Nanobody replacements against an IrrE N-terminal-like domain protein

The site posed a mixed chemical problem. Its helices and loops presented aromatic rings, which are costly to leave in water, alongside arginines and acidic side chains, which are costly to bury without a partner. The target was an IrrE N-terminal-like domain-containing protein from Magnetococcales, possibly just one domain of it, and the binder was a 119-residue nanobody.

Target sequence: MVQPAQISKQKIEELAEQFAQVVGYQPGGDLREIIENKLGGELKYADASEWFNTEDGSIKVRARKDFTITLANFTGPLRNRFTIAHELGHYVIHSRMGEVPIEAPRKGRSVAERQADAFAAAFLMPKEQFLTFFDSMGENPDLELIAGHFRVSKSAANYRAQEFGHTID

Starting nanobody: QVQLQESGGGLVQSGGSLRLSCAASRNVPILLAAGWYRQAPGNQRELVASITLDGTTNYVDSVKGRFTISRDIAENTVYLQMNSLNPEDTAVYYCKGVSDGIFYLLTYWGKGTQVTVSS

Predicted starting complex, target first:
């Protein structure tokens, strides 16, 4: 079982943004390259029967640069991008970049799972880049363009905007 | 309100057939994948069949050729046609469904429906 980290949500988001810079992730970027070529991890896909037996996406971390993220082969690419970022949150925060071996199947809404979600949101949609892109649209922000720029779902982009105090119709 | 509702269970003689239904309520987004599980007394719950939105199916060996999982996408409903039933199929059958959410997949379980197969 993955234990929650003893850090604030704000610190988690700062770590996510610092990590994105370290691995060279830009909004909309190629997550497979980051996992496989920058971090030495592996992406695997499970069919529905396999996935139902092992729950949602998962990560198994054995050591630094030795981890496997398992995704469902029946979910869409935007869902898979968020799942990858979520599991990166476990790698960075809960395994401390592989210093602590973990196996973290996604289960419910534990504190550790919420921490990984906060990491994923900030990794995919960094605050300053989000606000800069949002402000560039002036008085009429377009949710479709925001979601497309960051390659996230419209609901995830809307949620991020709401976290920063903005309403998009 | 129950988000997944199973129906179609009951008592049937060996060799008979039953059709289970798992209806998602209107508030449940389209299921990306669904599965039927069963649990006999004293056993762990086991997956017996699964289906994805694109129609891909999987079965455990003990039910292949006898059970067929299917779905009605428009009604957001999943079915399990069970033929050639035998007493070893006696169990509570549960439906599990998965939809997409904002940050994570939304998982739903039904409350189960009893299937009893007599000799």
């Amino acid at each position: 079982m993955v234990q929650p980290a003893q850090i604030s949500k704000q610190k988690i988001e700062e770590l996510a943004e610092q990590f994105a810079q370290v691995v060279g992730y830009q909004p909309g970027g190629d997550l497979r390259e980051i996992i496989e070529n920058k971090l030495g991890g592996e992406l695997k896909y499970a069919d529905a029967s396999e996935w139902f037996n092992t729950e949602d996406g998962s990560i198994k971390v054995r050591a630094r640069k030795d981890f496997t993220i398992t995704l469902a082969n029946f979910t869409g690419p935007l869902r898979n991008r968020f799942t990858i970022a979520h599991e990166l949150g476990h790698y960075v925060i809960h395994s401390r970049m592989g210093e602590v071996p973990i196996e973290a199947p996604r289960k419910g809404r534990s504190v550790a799972e919420r921490q990984a979600d906060a990491f994923a949101a900030a990794f995919l949609m960094p605050k300053e880049q989000f606000l800069t892109f949002f402000d560039s649209m002036g008085e009429n922000p377009d949710l479709e363009l925001i979601a497309g720029h960051f390659r996230v779902s419209k609901s995830a982009a809307n949620y991020r905007a709401q976290e920063f105090g903005h309403t998009i119709d | 309100q129950v988000q997944l509702q199973e129906s179609g269970g009951g008592l049937v003689q060996s060799g008979g057939s039953l059709r289970l239904s798992c209806a998602a309520s209107r508030n449940v987004p389209i299921l990306l994948a669904a599965g039927w599980y069963r649990q006999a007394p004293g056993n762990q719950r086991e997956l017996v069949a699964s289906i994805t939105l694109d129609g891909t199916t999987n079965y455990v060996d003990s039910v292949k050729g006898r059970f067929t999982i299917s779905r009605d996408i428009a009604e957001n409903t999943v079915y399990l046609q069970m033929n050639s039933l035998n007493p070893e199929d006696t169990a509570v059958y549960y439906c599990k469904g998965v939809s997409d959410g904002i940050f994570y997949l939304l998982t739903y379980w039904g409350k189960g429906t009893q299937v009893t197969v007599s000799s």

All structures and binding outcomes here were computed, and none was measured. A script chose the replacements, making each mutant from the best design so far, called the parent. Numbering is sequential along each chain and follows no antibody scheme. Residues belong to the binder unless marked as the target's.

The first mutant carried G101->N in CDR3, where the glycine made a backbone hydrogen bond to target R79. With this replacement, engagement with the target was predicted to be impaired. Asparagine kept the bond, but binder Y104 lost its contact with target R109. Glycine adopts backbone shapes that other residues resist, so a side chain here may have disturbed the loop.

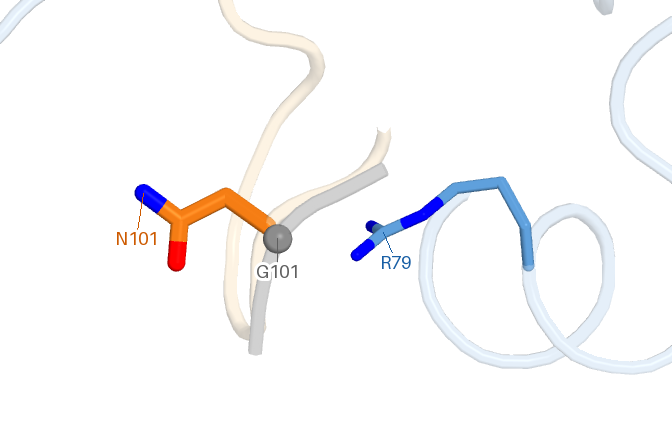
G101->N beside target R79, with the old side chain in gray, the new one in orange and target residues in blue. Here and below, any dashes link polar atoms that lie close in one sampled model; the description keeps to bonds found in a majority of the models.

The next mutant combined N58->S in CDR2 with Y104->S in CDR3. N58 had rested against target S49, and Y104 against target R109. The pair was a predicted gain for binding and became the parent. S58 only grazed target S49, and S104 only grazed target R79. Elsewhere, framework Y37 settled against target F52, while binder D100 lost its packing against target R79 but kept their salt bridge. Smaller side chains may have let the binder seat better, though neither replacement could be credited alone.

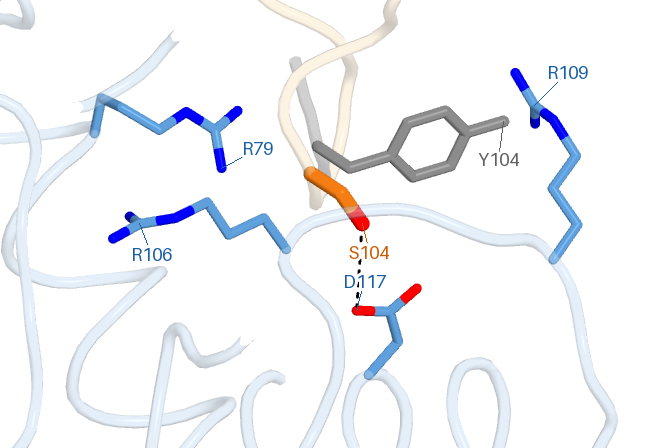
Y104->S with target R79, R106, R109 and D117.

G35->E in CDR1 came together with G101->S. G35 had lain at the edge of target F52, and G101 had its backbone bond to target R79. The modelled affinity came out far behind the parent's. S101 kept the bond and E35 pressed against target F52, but framework Y37 and L47 both lost their hold on that residue, including the hydrogen bond from Y37 to its backbone. New contacts from binder K96 to that backbone and from binder V98 to target F74 did not compensate. A carboxylate probably crowded a nonpolar pocket, although losing G101 may also have contributed.

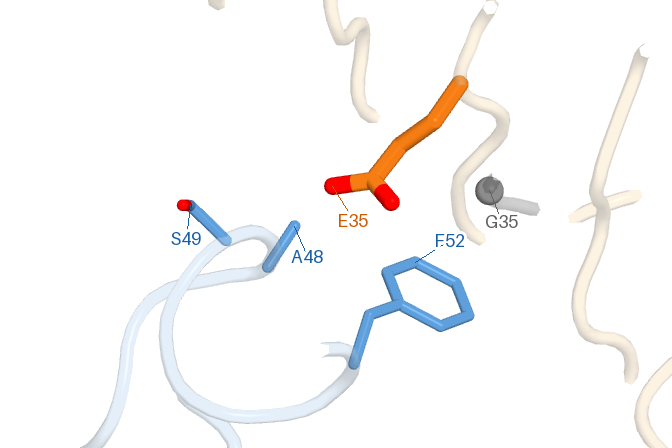
G35->E with target A48, S49 and F52.

A34->P in CDR1 was paired with S104->T. The old residues had only brushed target F52 and target R79, respectively. When binding was computed, the result was a large loss relative to the parent. P34 had no stable contact with the target, and T104 made only faint ones with target R79 and D117. The contacts did not explain the loss. Proline lacks a backbone NH and may have distorted the binder's strand, but it was not tested alone.

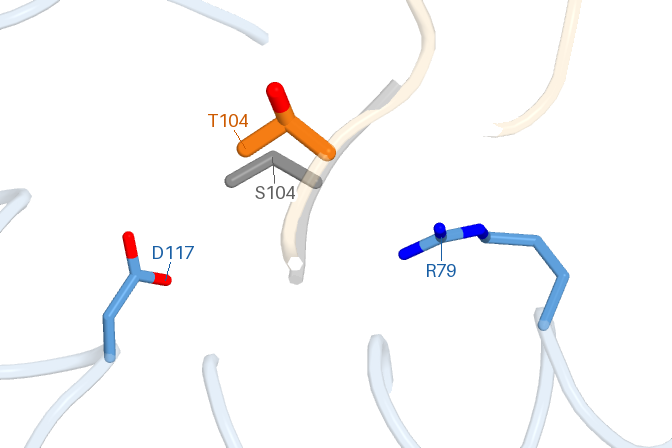
S104->T with target R79 and D117.

A33->T changed a CDR1 alanine that sat against target F52 and F74. It greatly weakened predicted binding. Threonine still touched both rings, so no missing contact accounted for the result. Its branched, partly polar side chain probably fitted poorly in a space suited to a methyl group.

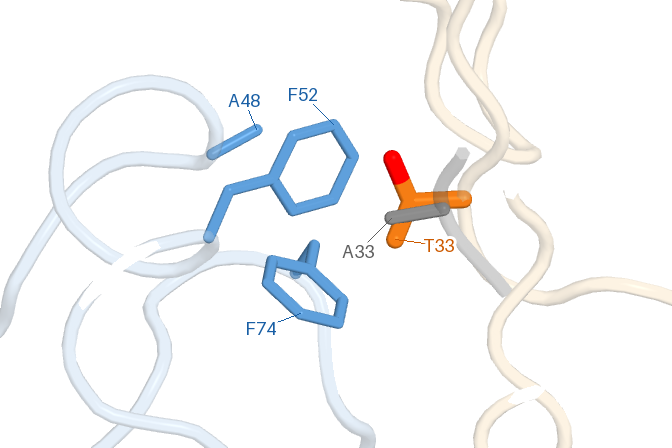
A33->T with target A48, F52 and F74.

A33->G changed the same alanine, still lying against target F52 and F74 in the parent. It was expected to leave the complex about as strong as before, and was not kept. Glycine scarcely reached either ring, and binder S50 lost contact with target F52. However, binder V98 gained contact with target F74, and binder D100 with target R79. These shifts may have offset the missing methyl.

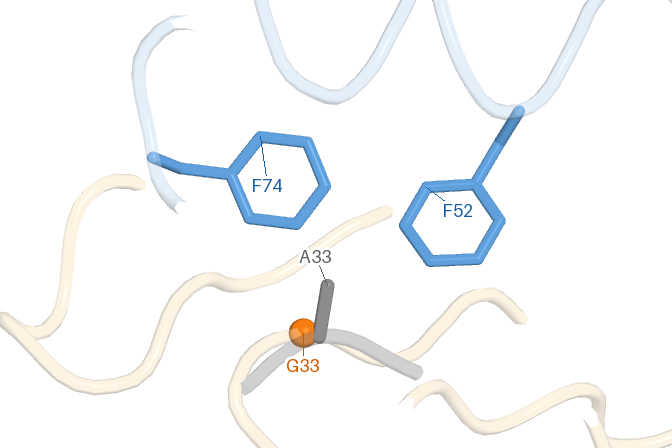
A33->G with target F52 and F74.

D100->G and G101->N changed adjacent CDR3 residues that held target R79, by a salt bridge and a backbone hydrogen bond respectively. With both replacements, engagement was predicted to be severely impaired. N101 kept its backbone bond and binder I102 reached target A156, but the salt bridge was gone, as was the backbone bond from binder F103 to target R79. G101->N alone had cost less in the starting design, which suggested that removing the charge pair added to the damage.

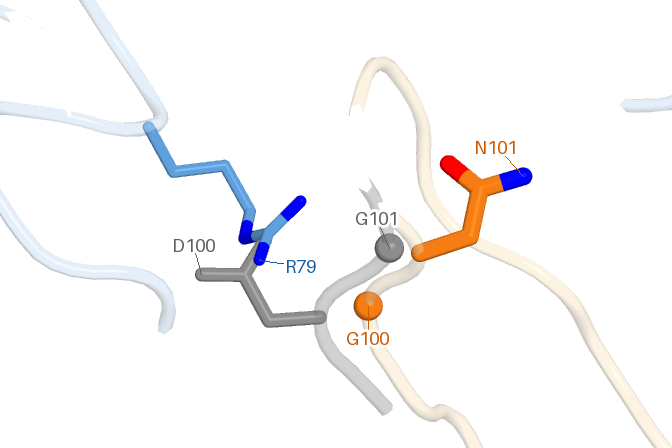
D100->G and G101->N with target R79.

F103->E replaced a CDR3 residue that lay against target F82, D117 and Y159 and made a backbone bond to target R79. In the model it was roughly binding-neutral, and the parent stayed. Glutamate kept all those contacts, despite bringing its negative charge near target D117 and E163. The contacts did not explain why like charges were tolerated, though the backbone bond may have mattered more than the ring.

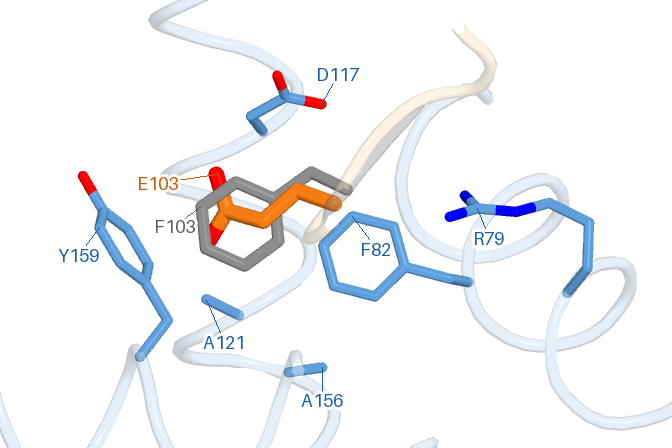
F103->E with target R79, F82, D117, A121, A156 and Y159.

I102->V and F103->Y were made together. I102 had leaned on target S155 and Y159, and F103 on target F82, D117 and Y159. The predicted affinity came out ahead, and this mutant became the parent. V102 kept the isoleucine's partners. Y103 kept those of the phenylalanine, including the backbone bond to target R79, and also reached target A121 and A156. The loop may have fitted these helices better, but this mutant could not separate the two replacements or show that the added contacts were the cause.

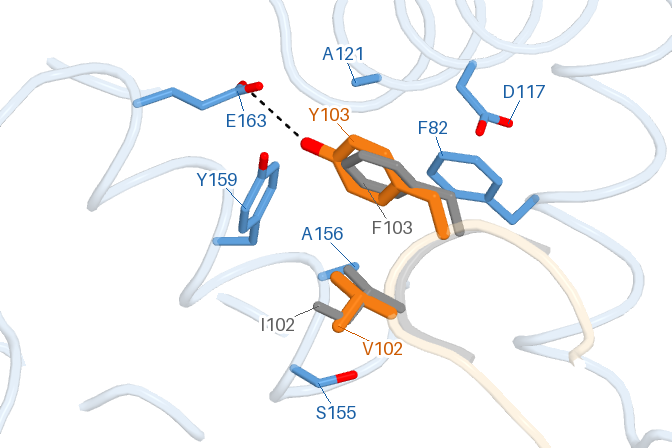
F103->Y and I102->V with target F82, D117, A121, S155, A156, Y159 and E163.

S50->T altered a CDR2 serine that touched target F52. Computed binding showed a gain over the parent, and the replacement was carried forward. Threonine kept that contact and added one with target A48. Its extra methyl group probably filled a small nonpolar gap beside the ring. The same side chain had fared badly at binder position 33, so the room around target F52 appeared to be uneven.

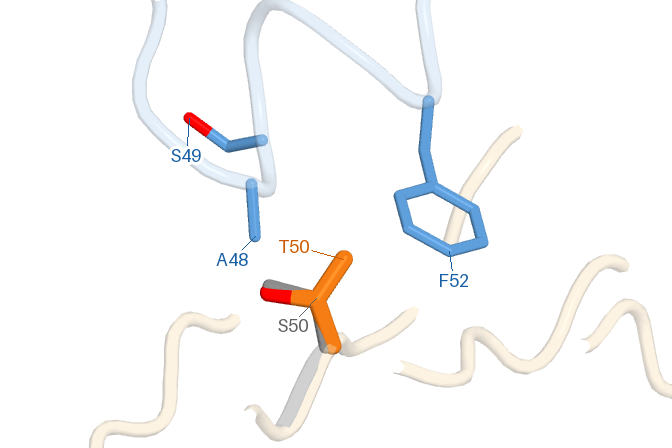
S50->T with target A48, S49 and F52.

A33->G was tried again in this parent, where the alanine still met target F52 and F74. It had essentially no effect on predicted binding, and alanine stayed. Glycine again made only glancing contact with the rings, while binder L32 picked up target T75. Position 33 seemed to tolerate a smaller residue much better than a larger one.

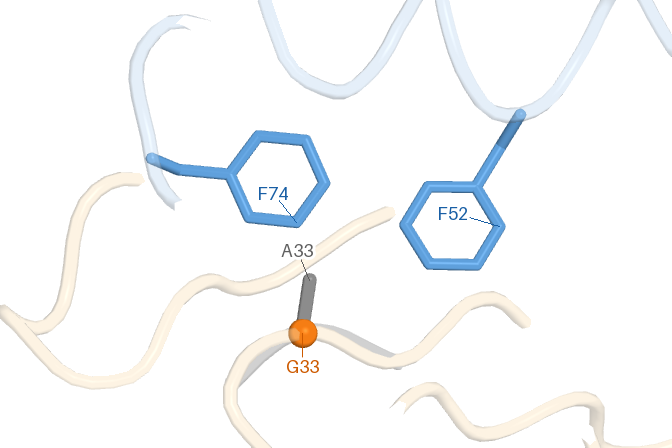
A33->G beside target F52 and F74.

V102->I restored the original residue where valine rested on target S155 and Y159. The strength of the complex was expected to be about unchanged, and valine was retained. Isoleucine touched the same residues, so its extra carbon apparently added little. This pointed to F103->Y as the likelier source of the earlier paired gain.

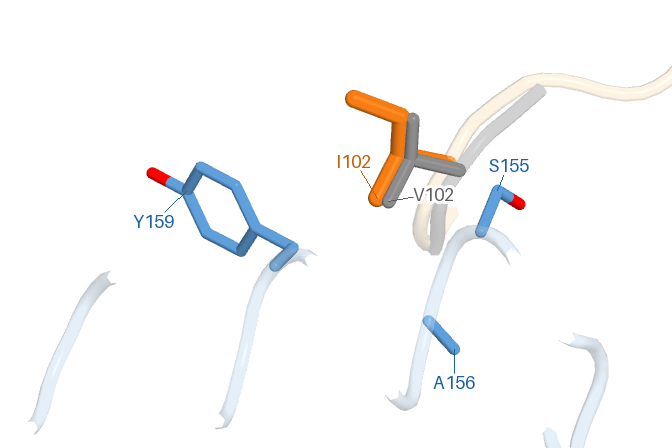
V102->I with target S155, A156 and Y159.

Y103->H was combined with S104->Y. In this parent, Y103 had a hydrogen bond to target E163 on top of its earlier contacts, and S104 had one to target D117. With both replacements, engagement was predicted to be preserved, and the parent stood. H103 kept target R79, F82, D117 and Y159 but gave up target A121, A156 and E163. Y104 exchanged the serine's bond for packing and a hydrogen bond with target R109. Binder L32, V102 and L105 gained contacts with target T75, R79 and W51, respectively, so gains and losses may have balanced.

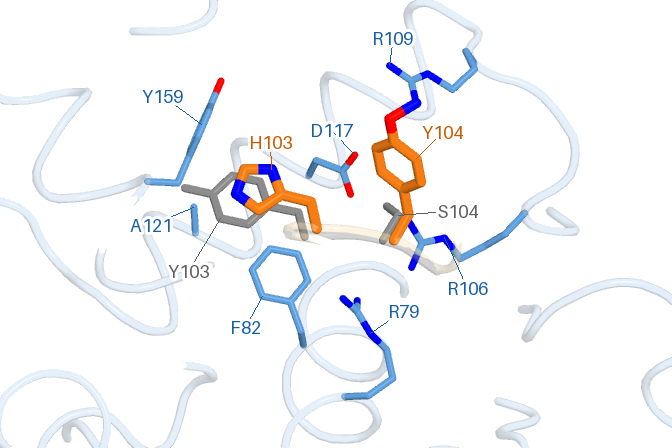
Y103->H and S104->Y with target R79, F82, R106, R109, D117, A121 and Y159.

T50->V swapped a hydroxyl for a methyl on the side chain touching target A48 and F52. It was computed to be about binding-neutral and was not adopted. Valine kept both contacts, and binder L32 gained target T75. Threonine and valine have nearly the same shape, which suggested that a small branched side chain mattered here more than a hydroxyl.

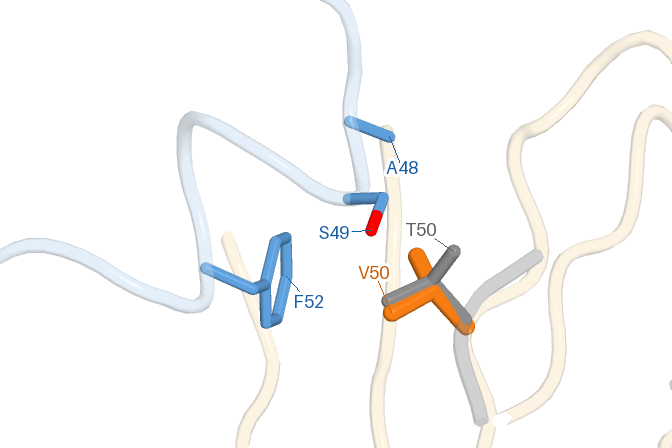
T50->V with target A48, S49 and F52.

V102->I was next paired with Y103->H. V102 had contacted target S155 and Y159, while Y103 had engaged target R79, F82, D117, A121, A156, Y159 and E163. The modelled affinity came out about even with the parent's, and neither replacement was kept. I102 retained the valine's partners, and H103 again gave up target A121, A156 and E163. Binder S104 lost its bond to target D117, and binder L32 gained target T75. The tyrosine's extra contacts therefore seemed dispensable, and contacts alone did not explain the preferences at position 103.

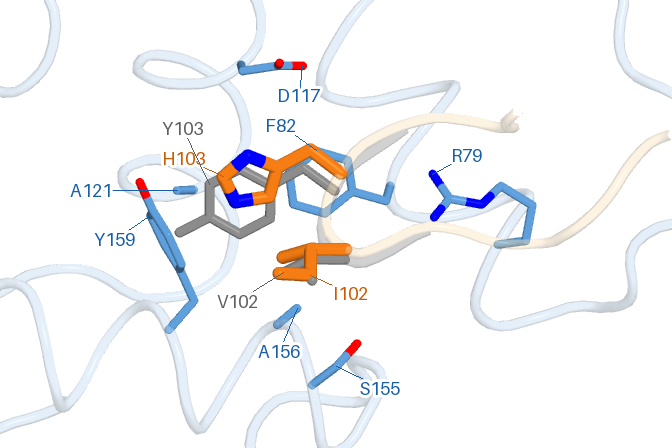
Y103->H and V102->I with target R79, F82, D117, A121, S155, A156 and Y159.

V98->F and V102->Y put aromatic rings in place of two CDR3 valines. V98 had nestled against target W51, F52 and F74, and V102 against target S155 and Y159. Predicted binding showed a loss relative to the parent. F98 no longer reached target F74, and Y102 no longer reached target S155, although binder L32 gained target T75 and binder Y103 pressed against target E163. One or both rings may have been too bulky to sit as the valines had.

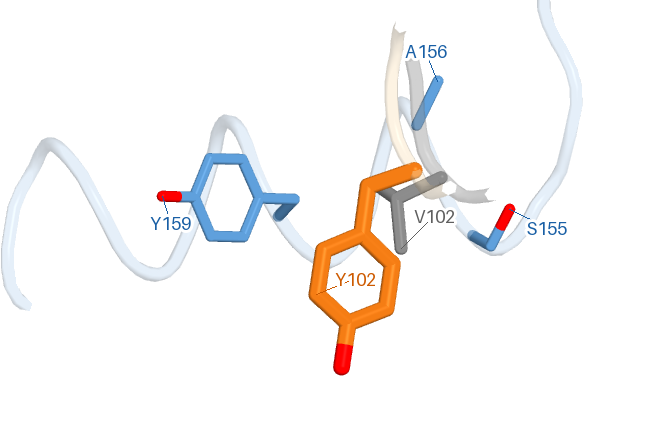
V102->Y with target S155, A156 and Y159.

The best design overall carried S50->T, N58->S, I102->V, F103->Y and Y104->S. It was predicted to bind far better than the starting nanobody, and its interface was modelled with confidence.

Final nanobody: QVQLQESGGGLVQSGGSLRLSCAASRNVPILLAAGWYRQAPGNQRELVATITLDGTTSYVDSVKGRFTISRDIAENTVYLQMNSLNPEDTAVYYCKGVSDGVYSLLTYWGKGTQVTVSS

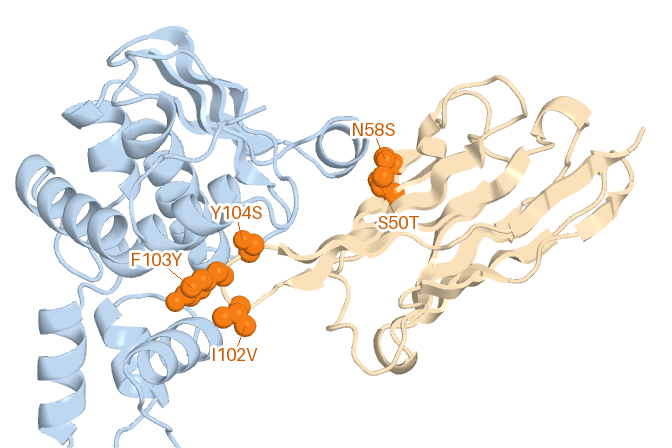
The whole final complex, with the target in pale blue, the binder in pale orange and the side chains that differ from the start as orange spheres.

The predictions favored a binder that enclosed the target's aromatic patch of W51, F52 and F74 without crowding it. Binder A33, Y37, L47, T50, K96 and V98 surrounded target F52, with Y37 also bonding to its backbone, while binder A33, T52 and V98 covered target F74. Position 33 suited alanine or glycine, and position 50 suited a small branched residue, threonine or valine.

In CDR3, the predictions favored holding target R79 with a salt bridge from D100, backbone bonds from G101 and residue 103, and packing from L105. Position 102 accepted valine or isoleucine against target S155 and Y159. Tyrosine served well at 103, with histidine comparable in the pairs tried. Serines at 58 and 104 helped as a pair, though neither was shown to be required.

The predictions argued against threonine at 33 and asparagine at 101. They also disfavored mutants with glutamate at 35, proline at 34, glycine in place of the acid at 100, or aromatic rings at 98 and 102, although each of those replacements was seen only alongside another.